Side-chain choices for a minibinder against an ArpU family transcriptional regulator

The chemical problem at this site on an ArpU family transcriptional regulator from Bacillota is how to cover a greasy helical surface that has charged residues all around it. Leucine, isoleucine and aromatic side chains offer packing, while the nearby glutamates, lysines and arginines are costly to pull out of water unless they get a polar partner in return.

Target sequence: MDFMLPEIDRKATKKAVEAALEKYRIFLLTLKLDQLPKVTQHYSLVPAKTNQFHSSTEEMAIRNADYERERAEYIQRIVEAVNRLDYWERAVIIRRYMNEEEVFDYAVYNELGMSHRNYYRLKSRAFYKLAFALEIEVYRKRRRDEP

Starting binder, a helical design of 73 residues: GLRAFQNAFLGLSEIYVRSPADDQAAKKKVRTAAQKELKGLEAYAAANRGDSEYAEMLKLIKQFKSLIRVTMN

A model of the two together, with the target as the first chain:
């Protein structure tokens, strides 16, 4: 008989938080690569601009104002959630996940001058807080033979 | 050149982020295309180790690997 309260699936929740932070980094990278010089900033809603951006992948998604808005909103949502962390939790997350280049965990805790154990304790606490702040926590699935 | 791979990364990234989270077909399509681009980029980087942009090639290789990883979820 399962508990009356739902339990967090810790592994799935950790995976969800990492995916959210990776999506943030992908958006950040596309923002920096996609910036145009100011003199050419008169946007057109005509998709023709993105047609000239063609890559080896066929049918590209049509670029538009909705994409740029979605990107900005997602970046802001992650930043706001991270800003609510305690100081050292925030330092860990920023250095590990929120830069253009991905770095290994050991490089982060060495740079921050903290022990291996303290680093992973802080990271785990940060992940838990981010999961709820972003509303991406995963609960254990109920079995189909249970009410 | 490098610019073509950068443009491919931008296009594939946009397709990924705009796809519904449960659209596994779109994720597979992005993953397959990114793996093909990564293979080409790795060959290009290996042939151009002395190029002034070599560090940028290595950075982009890491970026493609990140995109591939997130499409596996």
């Amino acid at each position: 008989m399962d508990f009356m309260l739902p339990e967090i699936d810790r592994k799935a929740t950790k995976k969800a938080v990492e995916a959210a932070l990776e999506k943030y980094r992908i958006f950040l990278l596309t923002l920096k690569l996609d910036q145009l010089p100011k003199v050419t900033q008169h946007y057109s809603l005509v998709p023709a601009k993105t047609n000239q951006f063609h890559s080896s992948t066929e049918e590209m998604a049509i670029r538009n104002a909705d994409y740029e808005r979605e990107r900005a909103e997602y970046i802001q949502r992650i930043v706001e959630a991270v800003n609510r962390l305690d100081y050292w939790e925030r330092a860990v997350i920023i250095r590990r996940y929120m830069n253009e280049e991905e770095v290994f965990d050991y490089a982060v805790y060495n740079e921050l001058g903290m022990s291996h154990r303290n680093y992973y304790r802080l990271k785990s606490r940060a992940f838990y807080k981010l999961a709820f702040a972003l509303e991406i926590e995963v609960y254990r699935k109920r079995r189909r033979d249970e009410p | 050149g490098l610019r073509a791979f950068q443009n491919a990364f931008l296009g594939l990234s946009e397709i990924y982020v705009r796809s519904p989270a449960d659209d596994q077909a779109a994720k597979k399509k992005v993953r397959t295309a990114a793996q093909k681009e990564l293979k080409g980029l790795e060959a290009y980087a290996a042939a151009n180790r002395g190029d002034s942009e070599y560090a940028e090639m290595l950075k982009l290789i890491k970026q493609f690997k990140s995109l591939i990883r997130v499409t596996m979820n």

All structures and binding effects here are computed, so none should be taken as an experimental result. The binder meets the target with helices 1 and 3. Each variant is made from, and compared with, the best design so far, which I call the incumbent.

L10Y, in helix 1, is predicted to be damaging. The binder's Leu10 rests against target Thr30 and Leu33, and with tyrosine there the model finds no reliable bound arrangement. A longer, rigid ring with a polar tip probably fits this spot less well than leucine does. The starting design remains the incumbent.

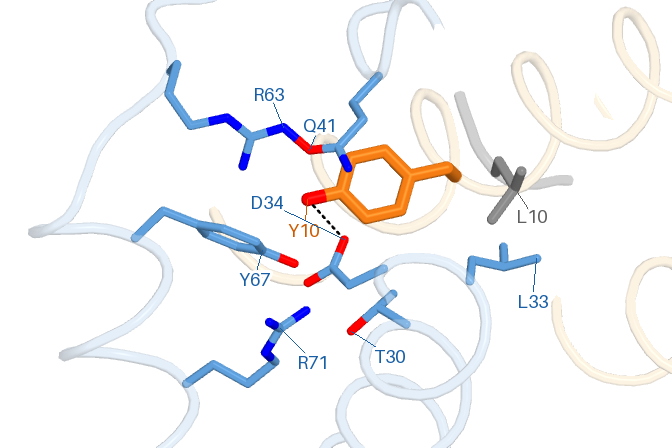
L10Y near target Thr30, Leu33 and Tyr67, with the old side chain in gray, the new one in orange and target residues in blue. In every panel, a dashed line is a polar contact in that particular model; the description keeps to bonds found in a majority of the models.

V17T, further along helix 1, gives a large predicted gain. Valine packs against target Lys23, Ile26 and Phe27. Threonine keeps those contacts and adds a hydrogen bond to target Tyr67 and a backbone hydrogen bond with Lys23. Since it has nearly the shape of valine, with a hydroxyl replacing a methyl, it plausibly gains polar partners at little cost in fit. The binder also shifts on the target, so the benefit may not be purely local. This variant becomes the incumbent.

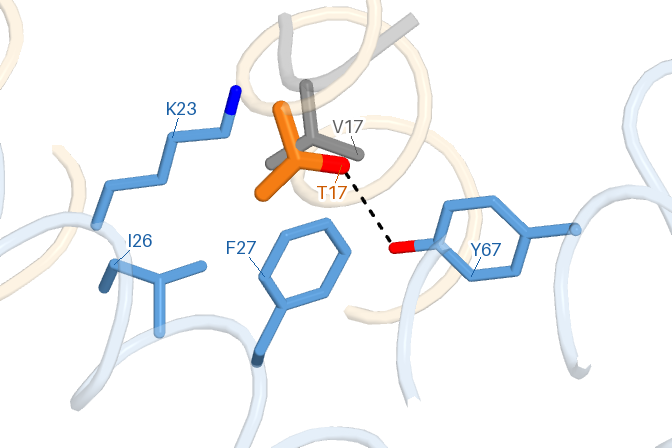
V17T among target Lys23, Ile26, Phe27 and Tyr67.

L67A, in helix 3, is expected to reduce affinity sharply. The binder's Leu67 only grazes target Ile26, yet the alanine variant cannot be placed on the target with confidence. So light a contact does not explain the loss; the leucine may also brace the binder's own helices. Leu67 stays.

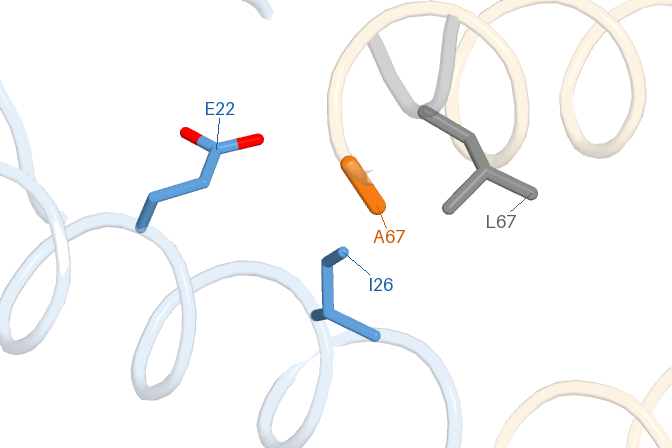
L67A beside target Glu22 and Ile26.

S66T, next door, is predicted to be advantageous. Serine hydrogen bonds to target Arg25 and Glu102, whereas threonine packs against Leu29 and Glu102. Exposed hydrogen bonds compete with water and are often worth little, so trading them for the packing of an extra methyl may well pay. The incumbent now carries V17T and S66T.

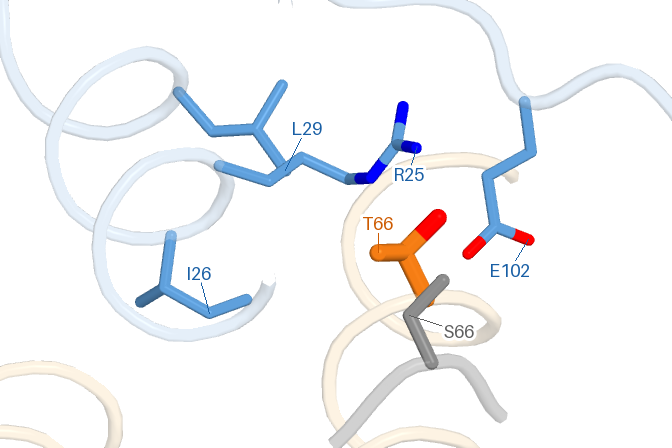
S66T with target Arg25, Ile26, Leu29 and Glu102.

With R18Y, in helix 1, the result is a large predicted loss. Arginine lies against target Tyr67 and forms a salt bridge with Glu70. Tyrosine keeps the Tyr67 contact and reaches target Arg63, but gives up the bridge. Elsewhere, binder Glu14 comes near the like-charged target Asp34, and binder Ile15 loses its packing on target Leu45, suggesting that the ring disturbs how the helix sits. The mutation is dropped.

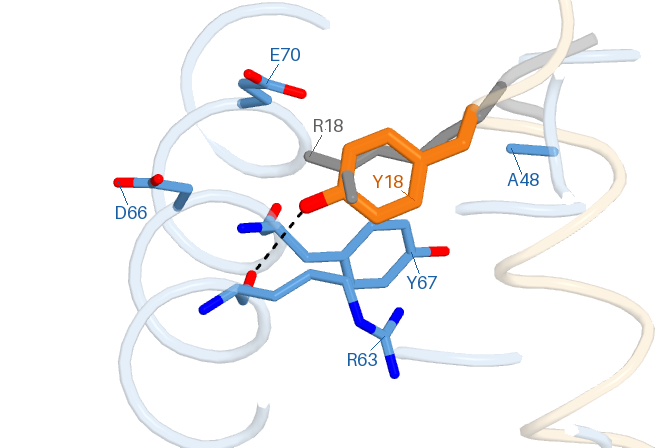
R18Y near target Arg63, Asp66, Tyr67 and Glu70.

N7M and S13Y, made together in helix 1, are predicted to be strongly damaging. Binder Asn7 only brushes target Pro37, and binder Ser13 sits just within reach of target Ile26, Thr30 and Tyr67. No dependable complex emerges for the pair. Crowding by a tyrosine among those neighbours is a reasonable guess, but the two effects cannot be separated, and neither mutation is kept.

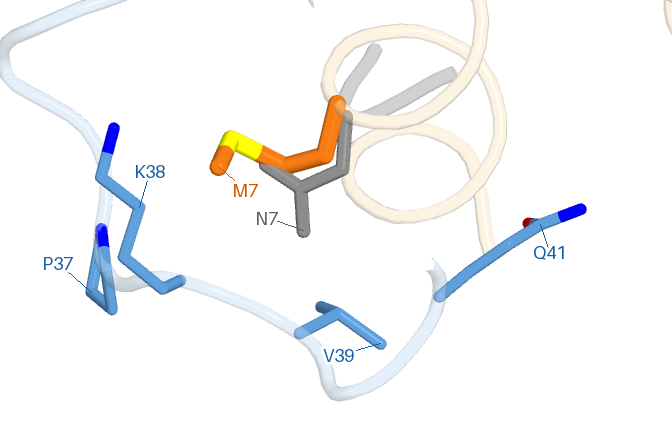
N7M near target Pro37, Lys38 and Val39, with the variant laid onto the earlier design's pose.

R3A with A4R is predicted to be tolerated, leaving the incumbent in place. At the start of helix 1, Arg3 packs against target Leu36 and Pro37, while alanine just skims Thr40. Binder position 4 has no lasting contact as either alanine or arginine. The packing at position 3 therefore seems to be worth little.

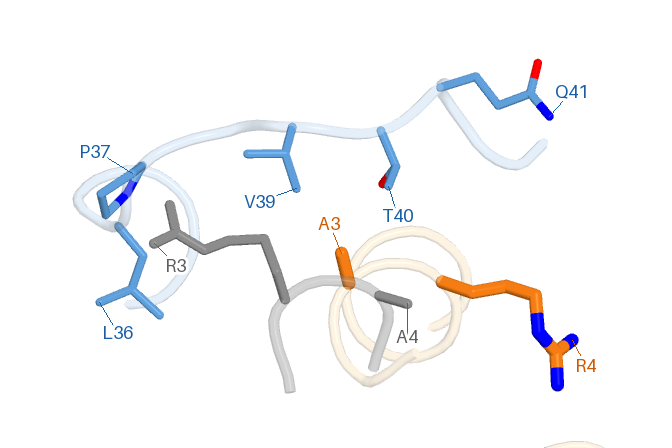
R3A and A4R beside target Leu36, Pro37 and Thr40.

R3K leaves predicted affinity about where it was and is not adopted. Lysine keeps the charge but loses arginine's contact with target Leu36 and Pro37, finding no steady partner of its own. A salt bridge appears elsewhere, between binder Lys62 and target Glu101, with no net benefit.

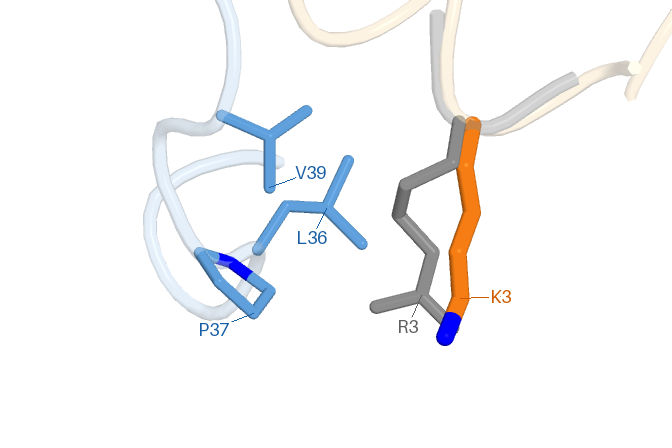
R3K with target Leu36, Pro37 and Val39.

T17Y is expected to reduce affinity severely. The incumbent's threonine nestles against target Lys23, Ile26 and Phe27 and hydrogen bonds to Tyr67, whereas the tyrosine variant has no convincing bound position. Both residues carry a hydroxyl, but tyrosine holds it much farther out, on a ring that is probably too large for this space. Thr17 is retained.

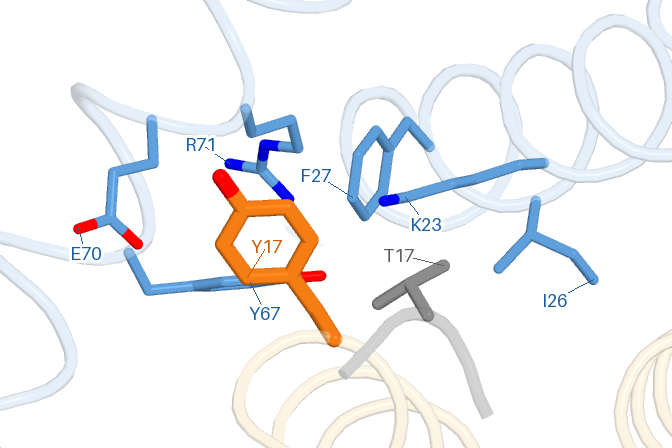
T17Y among target Lys23, Ile26, Phe27 and Tyr67.

Combining R3K with A4G is predicted to be neutral. Lysine exchanges the packing on target Leu36 and Pro37 for a faint touch on Thr40, and glycine, like alanine, has no stable partner. Binder Ile15 also loses contact with target Leu45, so that loss alone is unlikely to explain the R18Y result. The incumbent stands.

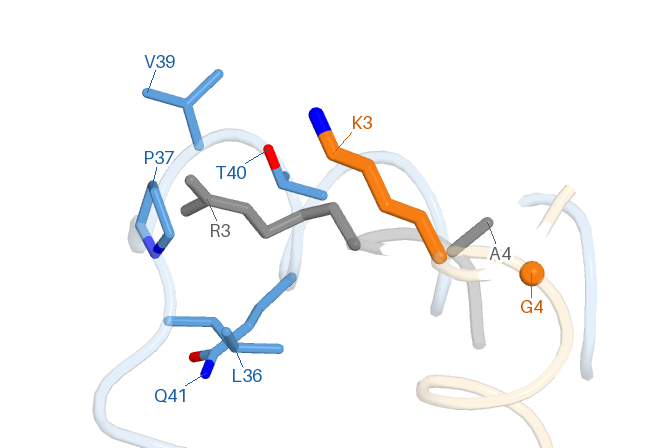
R3K and A4G near target Leu36, Pro37, Thr40 and Gln41.

L12F, in helix 1, brings neither a predicted gain nor a loss. Leucine leans on target Tyr43, and phenylalanine extends that contact to Leu45. More hydrophobic contact often helps, and the contacts do not show why it makes no difference here. The binder keeps Leu12.

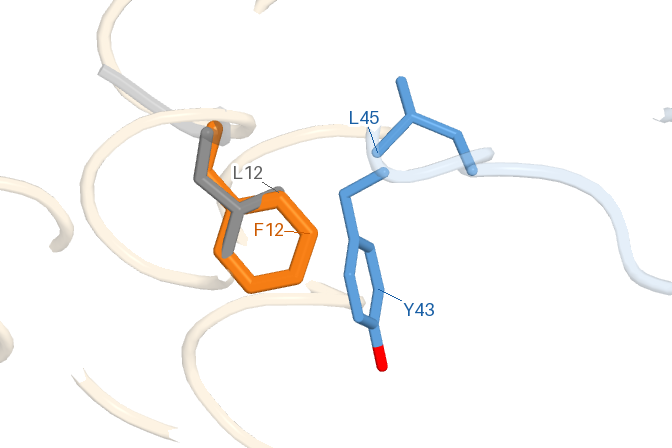
L12F beside target Tyr43 and Leu45.

Y16F, a turn further on, is predicted to be tolerated and is not carried forward. Either ring packs against target Ile26, which suggests that the hydroxyl contributes little.

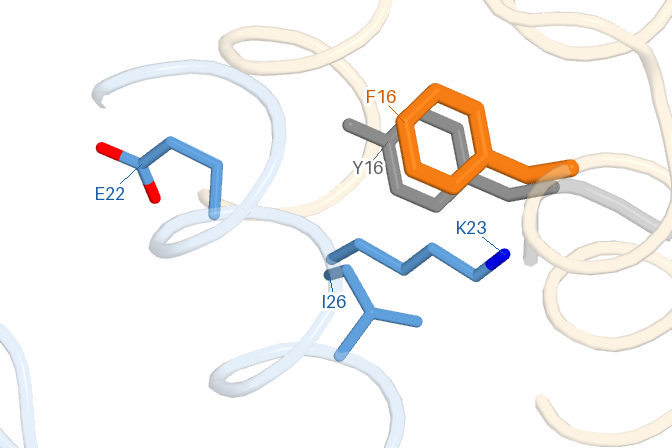
Y16F with target Glu22, Lys23 and Ile26.

A4G alone has no appreciable predicted effect, so the alanine stays. Neither residue holds a contact with the target. Glycine usually destabilizes a helix, but that may matter little so near the binder's N-terminus.

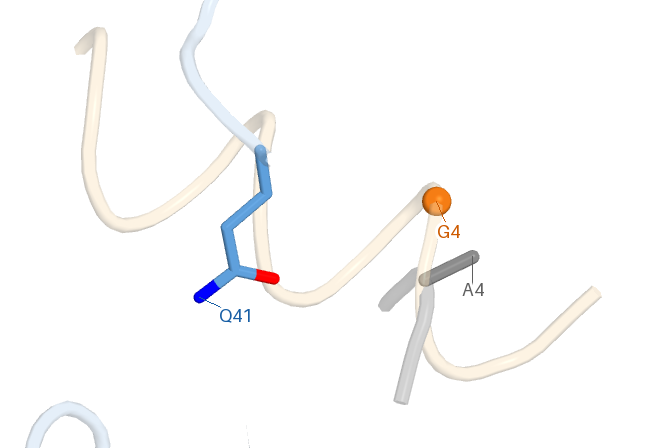
A4G shown with target Gln41.

S13A in helix 1 and Q63M in helix 3 are together expected to enhance affinity. Alanine makes the same glancing contacts as serine with target Ile26, Thr30 and Tyr67. Methionine keeps glutamine's packing on target Leu29 and also reaches Leu33. A flexible nonpolar chain should suit those leucines better than an amide, while alanine favors a helix more than serine does, so either mutation or both could be responsible. Both join the incumbent.

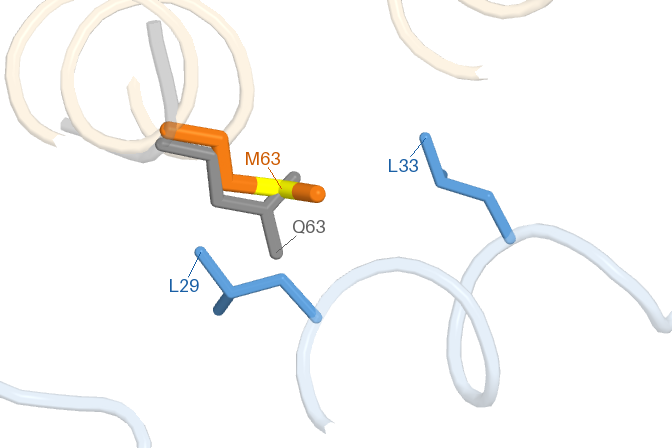
Q63M beside target Leu29 and Leu33.

T66Y is predicted to be level with the incumbent. Threonine packs against target Leu29 and Glu102, and tyrosine against Arg25, Ile26 and Glu102. Binder Lys59 gains a salt bridge to target Glu100, and binder Asn73 a hydrogen bond to target Glu22. Meanwhile binder Arg69 loses its bridge to Glu22 and its packing on Glu102. These changes may simply cancel, and Thr66 remains.

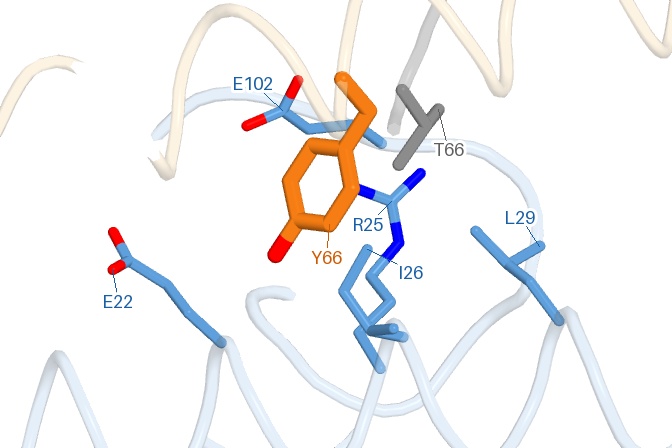
T66Y among target Glu22, Arg25, Ile26, Leu29 and Glu102.

N7Y is predicted to be tolerated, with no gain to carry forward. The incumbent's Asn7 has no persistent contact, while tyrosine packs against target Leu36 and Val39 and hydrogen bonds to the backbone of Pro37. Why these additions bring nothing is unclear. The room for a ring here does hint that S13Y was the trouble in the earlier pair, though tyrosine is no direct test of methionine.

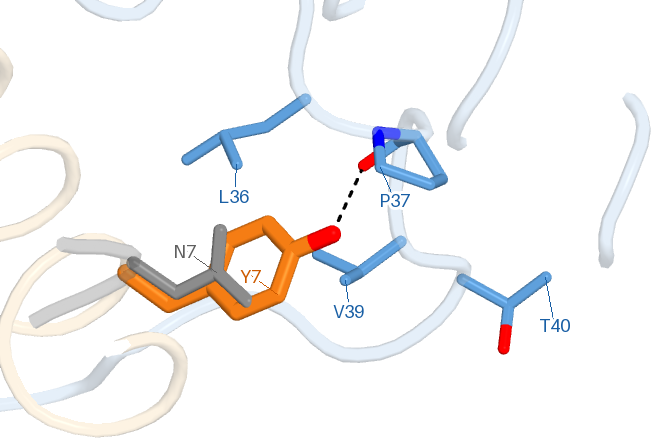
N7Y near target Leu36, Pro37, Val39 and Thr40.

E14Q with R18S leaves expected affinity essentially unchanged, and the incumbent holds. Glutamine packs against target Tyr67 as glutamate does. Serine scarcely reaches that ring and lacks arginine's salt bridge to target Glu70. Unless E14Q compensates, the bridge is dispensable, and the predicted loss with R18Y more likely comes from adding the ring than from removing the charge.

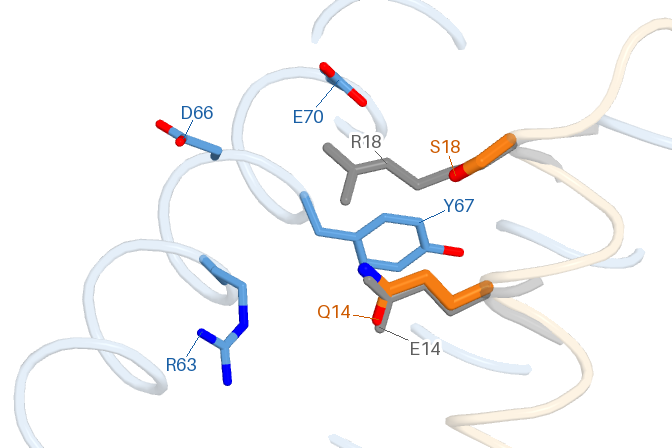
E14Q and R18S with target Arg63, Asp66, Tyr67 and Glu70.

R69Y, in helix 3, produces a large predicted loss. Although close to the positive target Arg25, binder Arg69 forms salt bridges with target Glu22 and Glu102 and packs against the latter. With tyrosine, the model settles on no trustworthy complex. A neutral ring presumably cannot replace a positive charge between those carboxylates, and the arginine is kept.

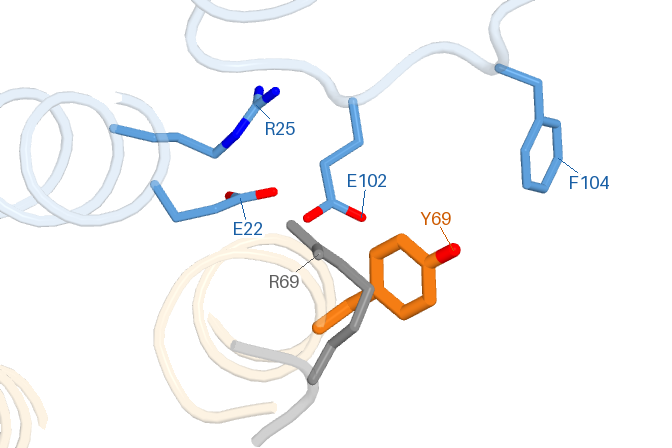
R69Y near target Glu22, Arg25, Glu102 and Phe104, with the variant laid onto the earlier design's pose.

V30I is predicted to make no real difference and is left out. The position lies in the binder's helix 2, where neither valine nor the slightly larger isoleucine steadily engages the target.

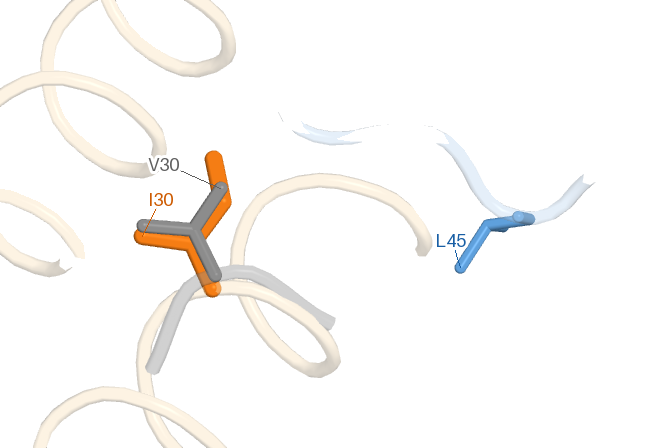
V30I shown with target Leu45.

The best design overall carries S13A, V17T, Q63M and S66T. It shows a large predicted gain over the start, and its interface is modelled with confidence.

Final sequence: GLRAFQNAFLGLAEIYTRSPADDQAAKKKVRTAAQKELKGLEAYAAANRGDSEYAEMLKLIKMFKTLIRVTMN

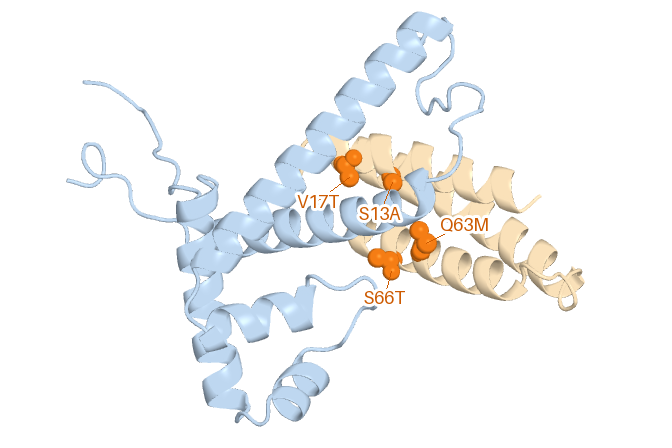
The whole final complex, with the target in pale blue, the binder in pale orange and side chains that differ from the start as orange spheres.

The predictions favor a binder that covers target Ile26, Leu29, Thr30 and Leu33 with well-fitted, largely nonpolar side chains. In the final model these include Phe9, Leu10 and Tyr16 on helix 1, and Met63, Thr66, Leu67 and Val70 on helix 3, although Phe9 and Val70 are untested by mutation. Leucine is preferred to tyrosine at binder position 10 and to alanine at 67, and either tyrosine or phenylalanine serves at 16. Position 66 appears to reward packing, from threonine or tyrosine, and Met63 is favored in combination with a small Ala13.

The polar residues that the predictions most clearly favor are the binder's Thr17, compact enough to fit against target Lys23, Ile26 and Phe27 while hydrogen bonding to Tyr67, and its Arg69, which pairs with target Glu22 and Glu102. Binder positions 3, 4, 7, 12 and 30 accept substitutions without predicted benefit. What to avoid, on this modelling, is tyrosine at 10, 17, 18 or 69, the pairing of N7M with S13Y, and trimming Leu67 to alanine because its contact with the target looks slight.